The target is a DUF2630 domain-containing protein from Ancylobacter, possibly just one domain of it, and the binder is a nanobody.

Target sequence: MPKDRTMTDNPNLTDLLSELEAALEDHSYALHTARRPSLTLEDRLAIVRASRETWQRLVVARRALDEAVGVVC

Starting nanobody: QVQLVESGGGPVEAGGSLRLSCAASGRHINFYVLAWFRQAPGKEREFLSVLSLISDKTSIADSVKGRFTMSRDPAKITVYLQMNGLKPEDTAVYYCAANDLGVSPDYPDESEYDDWGQGTQVTVSS

Structure prediction before any mutation:
């Protein structure tokens, strides 16, 4: 029972890189959307607030990769 | 690209209620608007409502205001259409549609939507 949990709790490098790439793309999309010229200030600020979540996903993905490859500060 | 799956349609007696669901998934889905349309036999597709997933703002067509309400599940990418006081003229195929252009949704034109579900039939008997 614990053996299988140990193996599933150790994601491979490819999965970590894929998550980092997805997080980067998602954050970039949020910023690009916030720059659309037709948005009201209220709507632009709503997108900027939502980009906090995409930023946090990116931070978590970066840290997970660093920990897996032994680069921890 | 976005995948949309409607459910909750079926037969209902006049004066009854139904709740339709649209489960949405895809890249950047949280930045989309989701809309409900319907098409009765022999008629053009009619806009009903739209909700922005980023702002939670909604718009609803005057023809169904007071009877239909659009909402979302706060934990999922699922939107609902609550239909009350149903009439035989509400008989139609109901569609969910998605658009990545709107934060403050005001897009009643079906040509503004690139992604569509398969539709769910609502039949209101008299």
């Amino acid at each position: 029972m614990p053996k299988d949990r140990t193996m599933t709790d150790n994601p491979n490098l490819t999965d970590l890189l894929s998550e980092l790439e997805a997080a980067l793309e998602d954050h970039s999309y949020a910023l690009h959307t916030a720059r659309r010229p037709s948005l009201t200030l209220e709507d632009r600020l709503a997108i900027v607030r939502a980009s906090r979540e995409t930023w946090q996903r990116l931070v978590v993905a970066r840290r997970a990769l660093d920990e897996a490859v032994g680069v921890v500060c | 690209q976005v995948q949309l799956v409607e459910s909750g349609g079926g037969p209902v007696e006049a004066g009854g209620s139904l709740r339709l669901s649209c489960a949405a998934s895809g890249r950047h889905i949280n930045f989309y608007v989701l809309a409900w349309f319907r098409q009765a036999p022999g008629k053009e597709r009619e806009f009903l409502s739209v909700l922005s997933l980023i702002s939670d703002k909604t718009s609803i067509a005057d023809s169904v205001k007071g009877r239909f309400t659009m909402s979302r599940d706060p934990a999922k990418i699922t939107v609902y259409l609550q239909m009350n006081g149903l009439k035989p003229e509400d008989t139609a195929v109901y569609y969910c549609a998605a658009n990545d252009l709107g934060v403050s949704p005001d897009y009643p034109d079906e040509s503004e939507y690139d992604d569509w579900g398969q539709g769910t039939q609502v039949t209101v008997s008299s």

The site on the target spans two helices and the loop from Arg36 to Leu39 between them. It mixes acidic side chains (Glu25, Asp26, Glu42, Asp43, Glu53) with aromatic and aliphatic ones such as Tyr29, Ala46, Ile47 and Ala50. Numbering is sequential along each chain and follows no antibody scheme.

All structures and binding effects described here are predicted, not measured. Each variant is built on and compared with the working design, the best one so far. At first that is the starting nanobody, which cannot be placed on the target with confidence.

## Variant 1: Positions 32 and 101

Tyr32Trp/Leu101Val leaves computed binding about the same. Trp32 in CDR1 grazes target Tyr29, and Val101 in CDR3 rests against target Leu39, Asp43 and Ile47. The starting design offers no reliable contacts for comparison, and neither edit is kept.

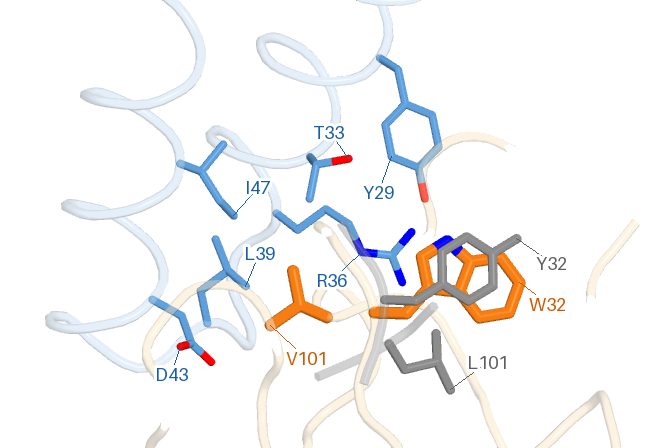
Tyr32Trp/Leu101Val, with old side chains in gray, new ones in orange, and target Tyr29, Thr33, Arg36, Leu39, Asp43 and Ile47 in blue. In every panel, a dashed line is a polar contact in that particular model; the text counts only contacts that most of the models share.

## Variant 2: Positions 28 and 30

His28Arg/Asn30Arg is predicted to improve binding. The nanobody now has a defined placement, in which Arg28 forms a salt bridge with target Asp26 and lies against target Tyr29, while Arg30 pairs with target Glu53. These long, positive CDR1 side chains plausibly suit a site with acids on both helices, though their separate shares of the gain are unknown. Both enter the working design.

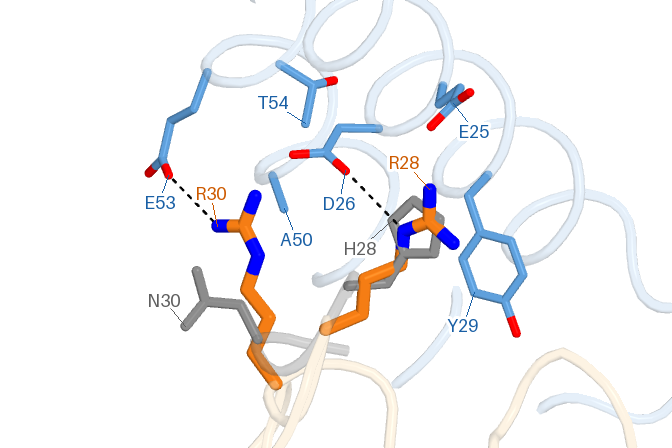
His28Arg/Asn30Arg, with target residues including Asp26, Tyr29 and Glu53.

## Variant 3: Position 57

Lys57His has essentially no predicted effect. In CDR2, lysine's salt bridge to target Glu42 gives way to a hydrogen bond and packing with the same residue, and binder Pro105 gains contact with target Leu39. The exchange appears even, and Lys57 stays.

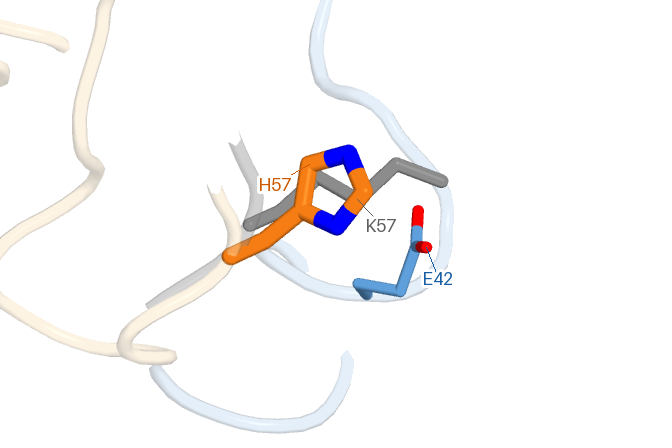
Lys57His beside target Glu42.

## Variant 4: Position 52

With Ser52Asp, computed binding goes down sharply. Ser52 in CDR2 hydrogen-bonds to target Asp43, whereas the variant has no dependable bound arrangement. A likely reason is that the edit replaces a hydrogen-bond donor with a carboxylate, setting two negative charges side by side.

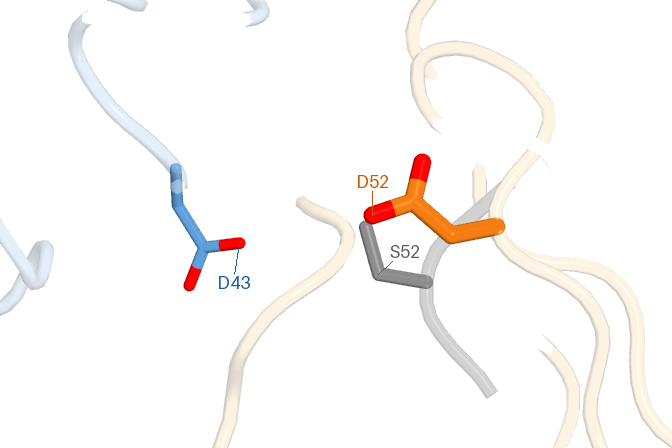
Ser52Asp with target Asp43.

## Variant 5: Position 103

Val103Trp makes a poorer predicted binder. Both the old and the new CDR3 residue form a backbone hydrogen bond with target Arg36, so the contacts do not explain the loss. Valine is retained.

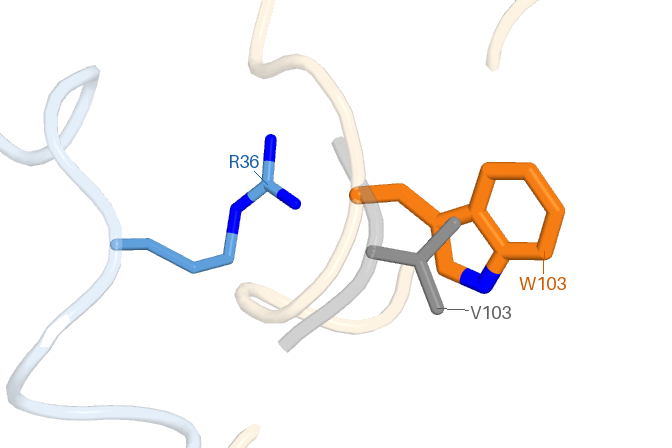
Val103Trp next to target Arg36.

## Variant 6: Positions 52 and 54

The predicted effect of Ser52Gly/Ile54Leu is strongly negative. In the working design, Ser52 bonds to target Asp43, and its CDR2 neighbor Ile54 sits against target Asp43, Ala46 and Ile47. The variant cannot be placed reliably. Glycine removes the hydroxyl and leucine moves the side-chain branch, and either change could be responsible.

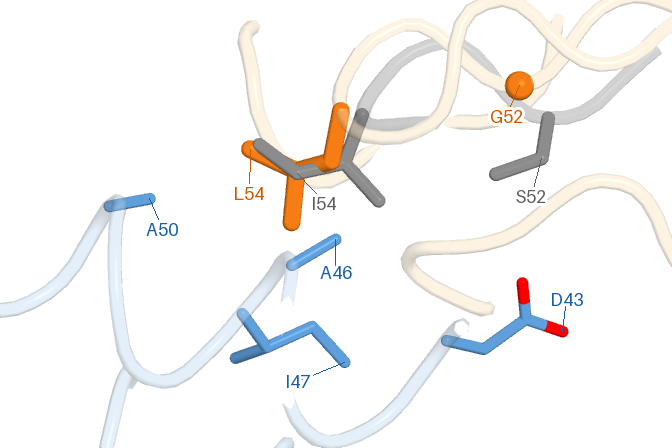
Ser52Gly/Ile54Leu with target Asp43, Ala46, Ile47 and Ala50.

## Variant 7: Position 54

Ile54Val is predicted to impair binding severely. Valine is only one carbon smaller, yet no convincing complex remains. This suggests that the fit against target Asp43, Ala46 and Ile47 depends on isoleucine's full reach.

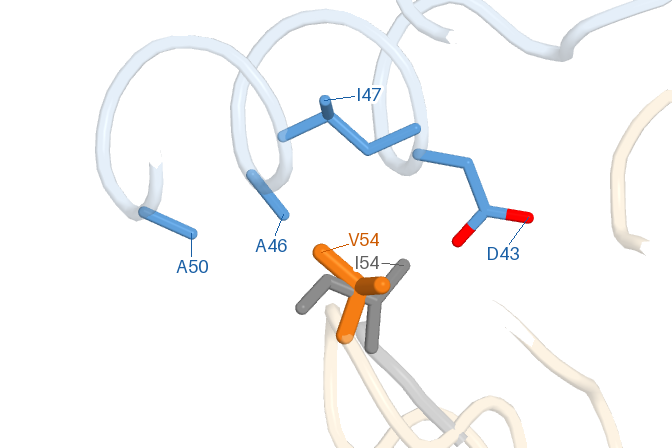
Ile54Val alongside target Asp43, Ala46, Ile47 and Ala50.

## Variant 8: Position 28

Arg28Ala gives a far poorer predicted binder. Alanine can reproduce neither the salt bridge to target Asp26 nor arginine's long contact with target Tyr29, and the nanobody's placement becomes uncertain. Binder Arg30 is still present, so it appears insufficient without Arg28.

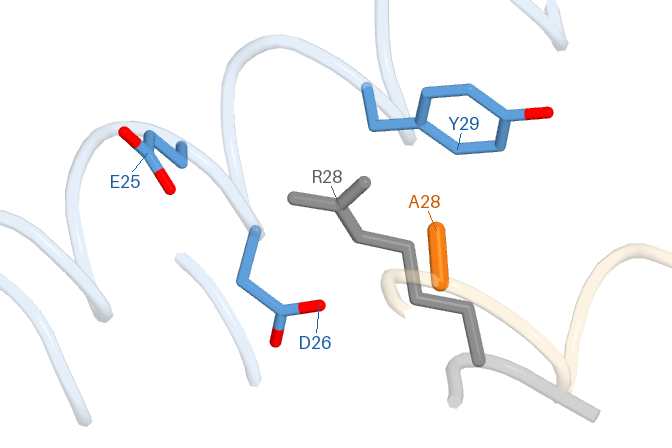
Arg28Ala with target Glu25, Asp26 and Tyr29.

## Variant 9: Position 54

Ile54Trp sends computed binding steeply down. Isoleucine's packing on the target helix is not replaced by any well-defined arrangement, perhaps because the indole is too bulky. Since the smaller valine also does badly, shape seems to matter here more than hydrophobicity alone. The working design is still variant 2.

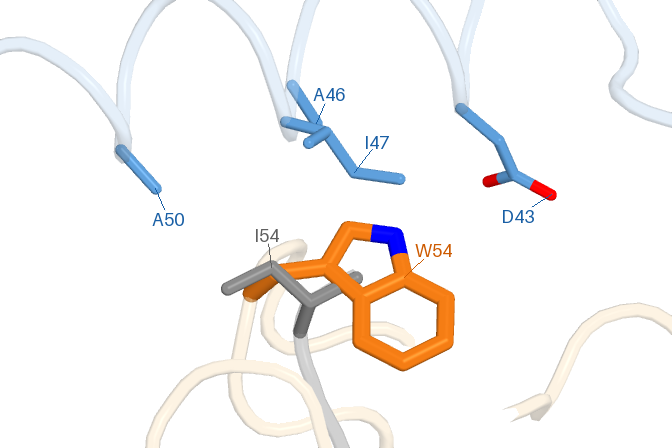
Ile54Trp with target Asp43, Ala46, Ile47 and Ala50.

## Variant 10: Position 99

With Asn99Leu, computed binding goes up. Neither residue at this CDR3 position has a lasting contact with the target, but binder Pro105 now leans on target Arg36 and Leu39. The benefit may therefore be indirect, arising from how the CDR3 loop is held. Leu99 joins the working design.

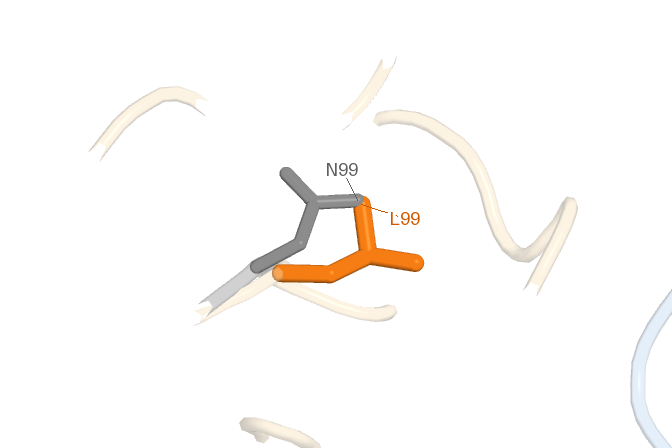
Asn99Leu, with no target residue near enough to draw.

## Variant 11: Position 57

The predicted effect of Lys57Arg is negative. Arginine keeps the charge and lies against target Glu42, as lysine does in the current working design. Elsewhere, binder Phe31 gains contact with target Tyr29, while binder Asp100 loses its packing there and binder Pro105 parts from target Arg36. Those shifts may account for the decline, and the edit is dropped.

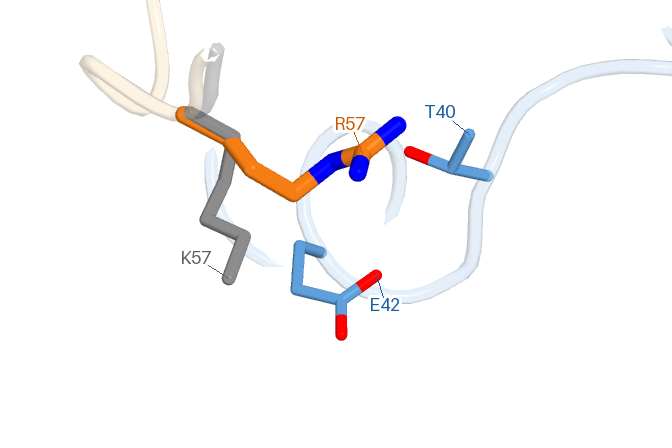
Lys57Arg near target Thr40 and Glu42.

## Variant 12: Position 100

Asp100Pro yields a better predicted binder. Asp100 in CDR3 hydrogen-bonds to and presses against target Tyr29, whereas proline only brushes target Tyr29 and Arg36. The new contacts lie in CDR1: Arg27 forms a salt bridge with target Asp26 and a hydrogen bond to the backbone of target Ala22, and Phe31 meets target Tyr29. In exchange, binder Gly102 loses a backbone hydrogen bond to target His32, and binder Pro105 leaves target Arg36 and Leu39.

Proline restricts the backbone and removes a negative charge near an acidic site, either of which might let CDR1 settle better. Pro100 is carried forward.

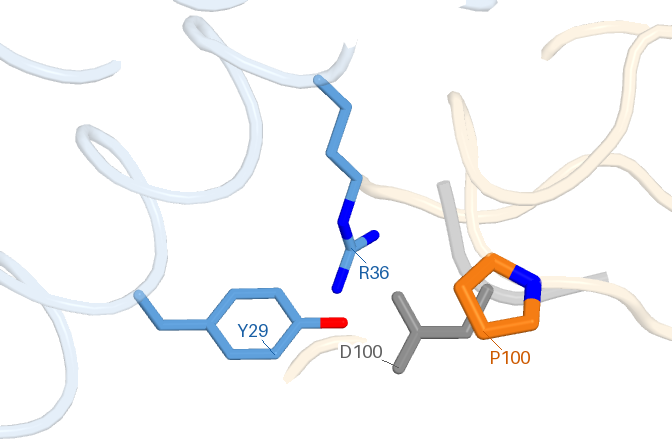
Asp100Pro with target Tyr29 and Arg36.

## Variant 13: Positions 57 and 109

Computed binding holds level with Lys57Arg/Asp109Asn. Lys57 now hardly reaches target Glu42, while Arg57 contacts target Thr40 and Glu42 and forms a salt bridge with target Asp43. Position 109 in CDR3 has no persistent target contact in either form. An added salt bridge thus does not guarantee a predicted gain, and neither edit is adopted.

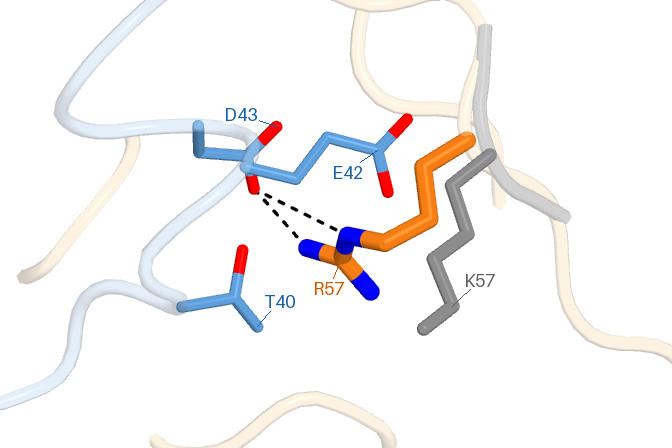
The Lys57Arg edit with target Thr40, Glu42 and Asp43.

## Variant 14: Position 110

Glu110Pro is predicted to leave binding much as it is. Neither glutamate nor proline at this CDR3 position engages the target steadily, which fits the neutral result. The working design keeps Glu110.

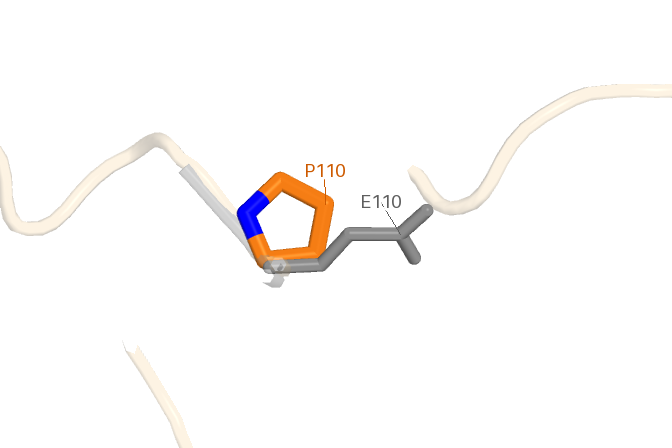
Glu110Pro, with no target residue within drawing distance.

## Variant 15: Position 31

Phe31Pro has a large negative predicted effect. The Phe31 ring in CDR1 spans both target helices, touching Tyr29 and Ala30 on one and Ile47 and Ala50 on the other. With proline, no trustworthy placement emerges. Losing the ring probably empties this nonpolar patch, and proline may also distort the loop.

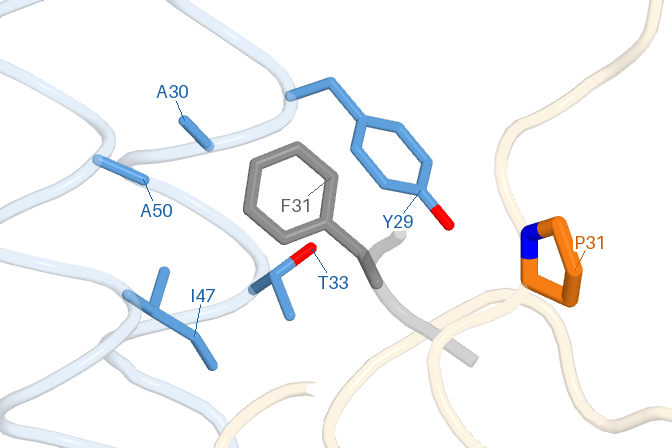
Phe31Pro, superimposed on the earlier design's pose, with target Tyr29, Ala30, Thr33, Ile47 and Ala50.

## Variant 16: Positions 54 and 103

Ile54Phe/Val103Trp is predicted to impair binding greatly. Phe54 keeps isoleucine's contacts with target Ala46 and Ile47 but trades target Asp43 for Ala50. Trp103 merely skims target Arg36 and Ser38, where valine rests against Arg36. Binder Arg28 gains a salt bridge to target Glu25 and binder Leu101 reaches target Ile47, but binder Phe31 loses target Ala50.

The larger ring at 54 may crowd Phe31. However, Val103Trp alone is unfavorable in variant 5, so the loss cannot be assigned to one edit.

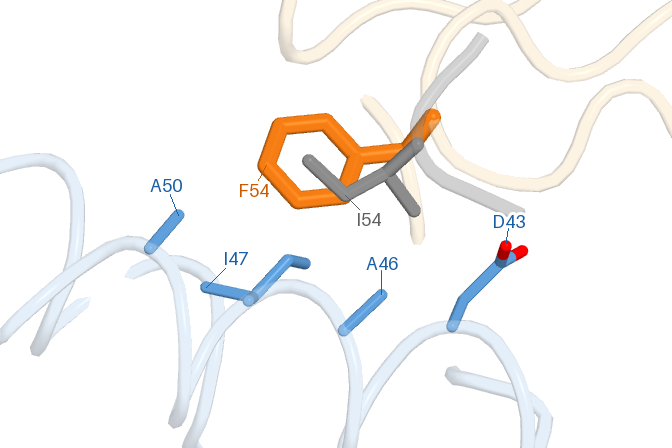
The Ile54Phe edit with target Asp43, Ala46, Ile47 and Ala50.

## Variant 17: Position 102

Gly102Asp produces a much poorer predicted binder. Gly102 in CDR3 lies lightly along the target loop from Arg36 to Leu39. Aspartate instead contacts target Tyr29 and Thr33 and makes a backbone hydrogen bond with target Arg36. Meanwhile, binder Leu101 and Val103 lose their hold on that arginine, and binder Arg27 loses its bond to target Ala22. The added side chain seems to make room for itself at the expense of other contacts.

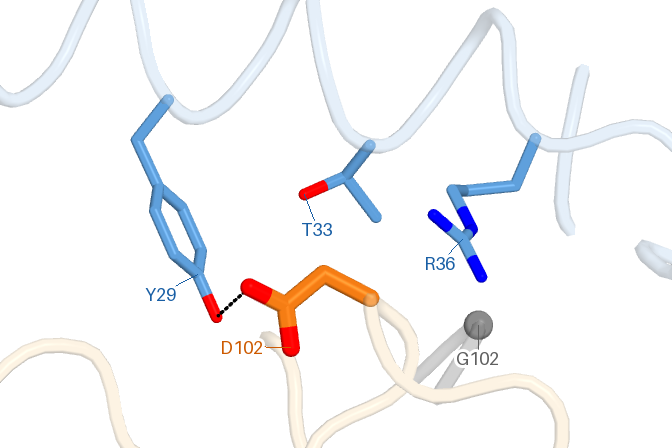
Gly102Asp, with the old binder superimposed on the new pose, beside target Tyr29, Thr33 and Arg36.

## Variant 18: Position 27

Arg27Lys makes little difference to computed binding. Arg27 in CDR1 pairs with target Glu25 and Asp26 and bonds to the backbone of target Ala22, while lysine keeps only the Glu25 salt bridge. Binder Arg28 adds packing and a salt bridge with target Glu25, which may compensate. Arg27 stays.

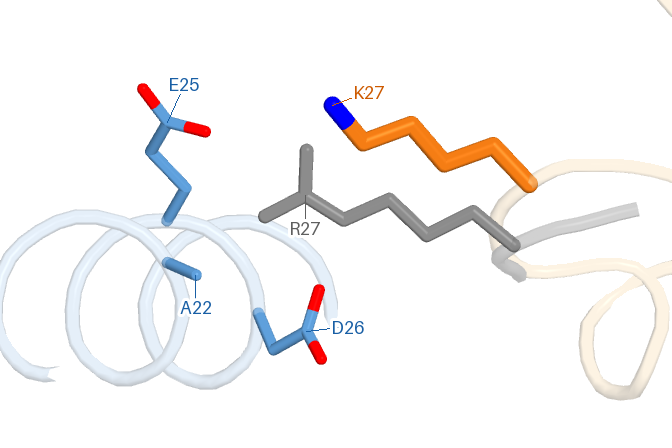
Arg27Lys with target Ala22, Glu25 and Asp26.

## The final design

The best design overall is variant 12, which carries His28Arg/Asn30Arg/Asn99Leu/Asp100Pro. It is a far better predicted binder than the starting nanobody, and its interface is modelled with moderate confidence.

Final sequence: QVQLVESGGGPVEAGGSLRLSCAASGRRIRFYVLAWFRQAPGKEREFLSVLSLISDKTSIADSVKGRFTMSRDPAKITVYLQMNGLKPEDTAVYYCAALPLGVSPDYPDESEYDDWGQGTQVTVSS

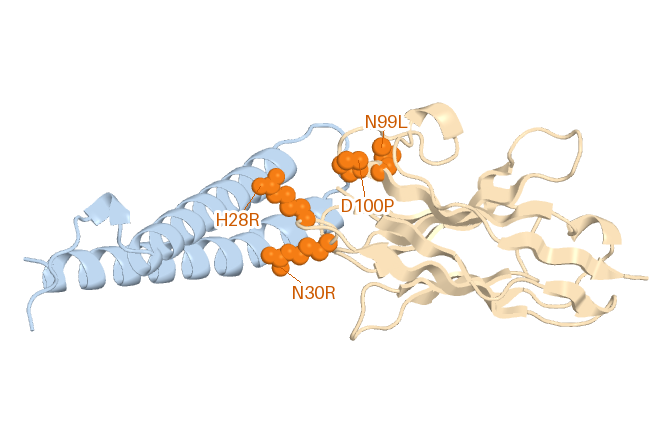
The whole final complex, with the target in pale blue, the binder in pale orange and the side chains that differ from the start as orange spheres.

## What this target wants from a binder

The predictions favor a positively charged CDR1 facing target Glu25, Asp26 and Glu53, with arginine at binder positions 28 and 30 and either arginine or lysine at 27. Beside these charges, they favor a well-fitted nonpolar center, with binder Phe31 across the two helices and Ile54 against target Ala46 and Ile47. The small hydroxyl side chains of binder Ser52 and Ser55 supply hydrogen bonds to target Asp43, although Ser55 is untested.

In CDR3, the predictions favor Leu99 and Pro100, which probably act indirectly, and glycine at 102. Binder Leu101, Val103 and Pro105 make the contacts with the target loop. The edits tried at binder positions 57, 109 and 110 bring no predicted gain.

The binder changes to avoid, on these predictions, are aspartate at 52 or 102, alanine at 28, proline at 31, tryptophan at 103, and a smaller or bulkier side chain in place of Ile54.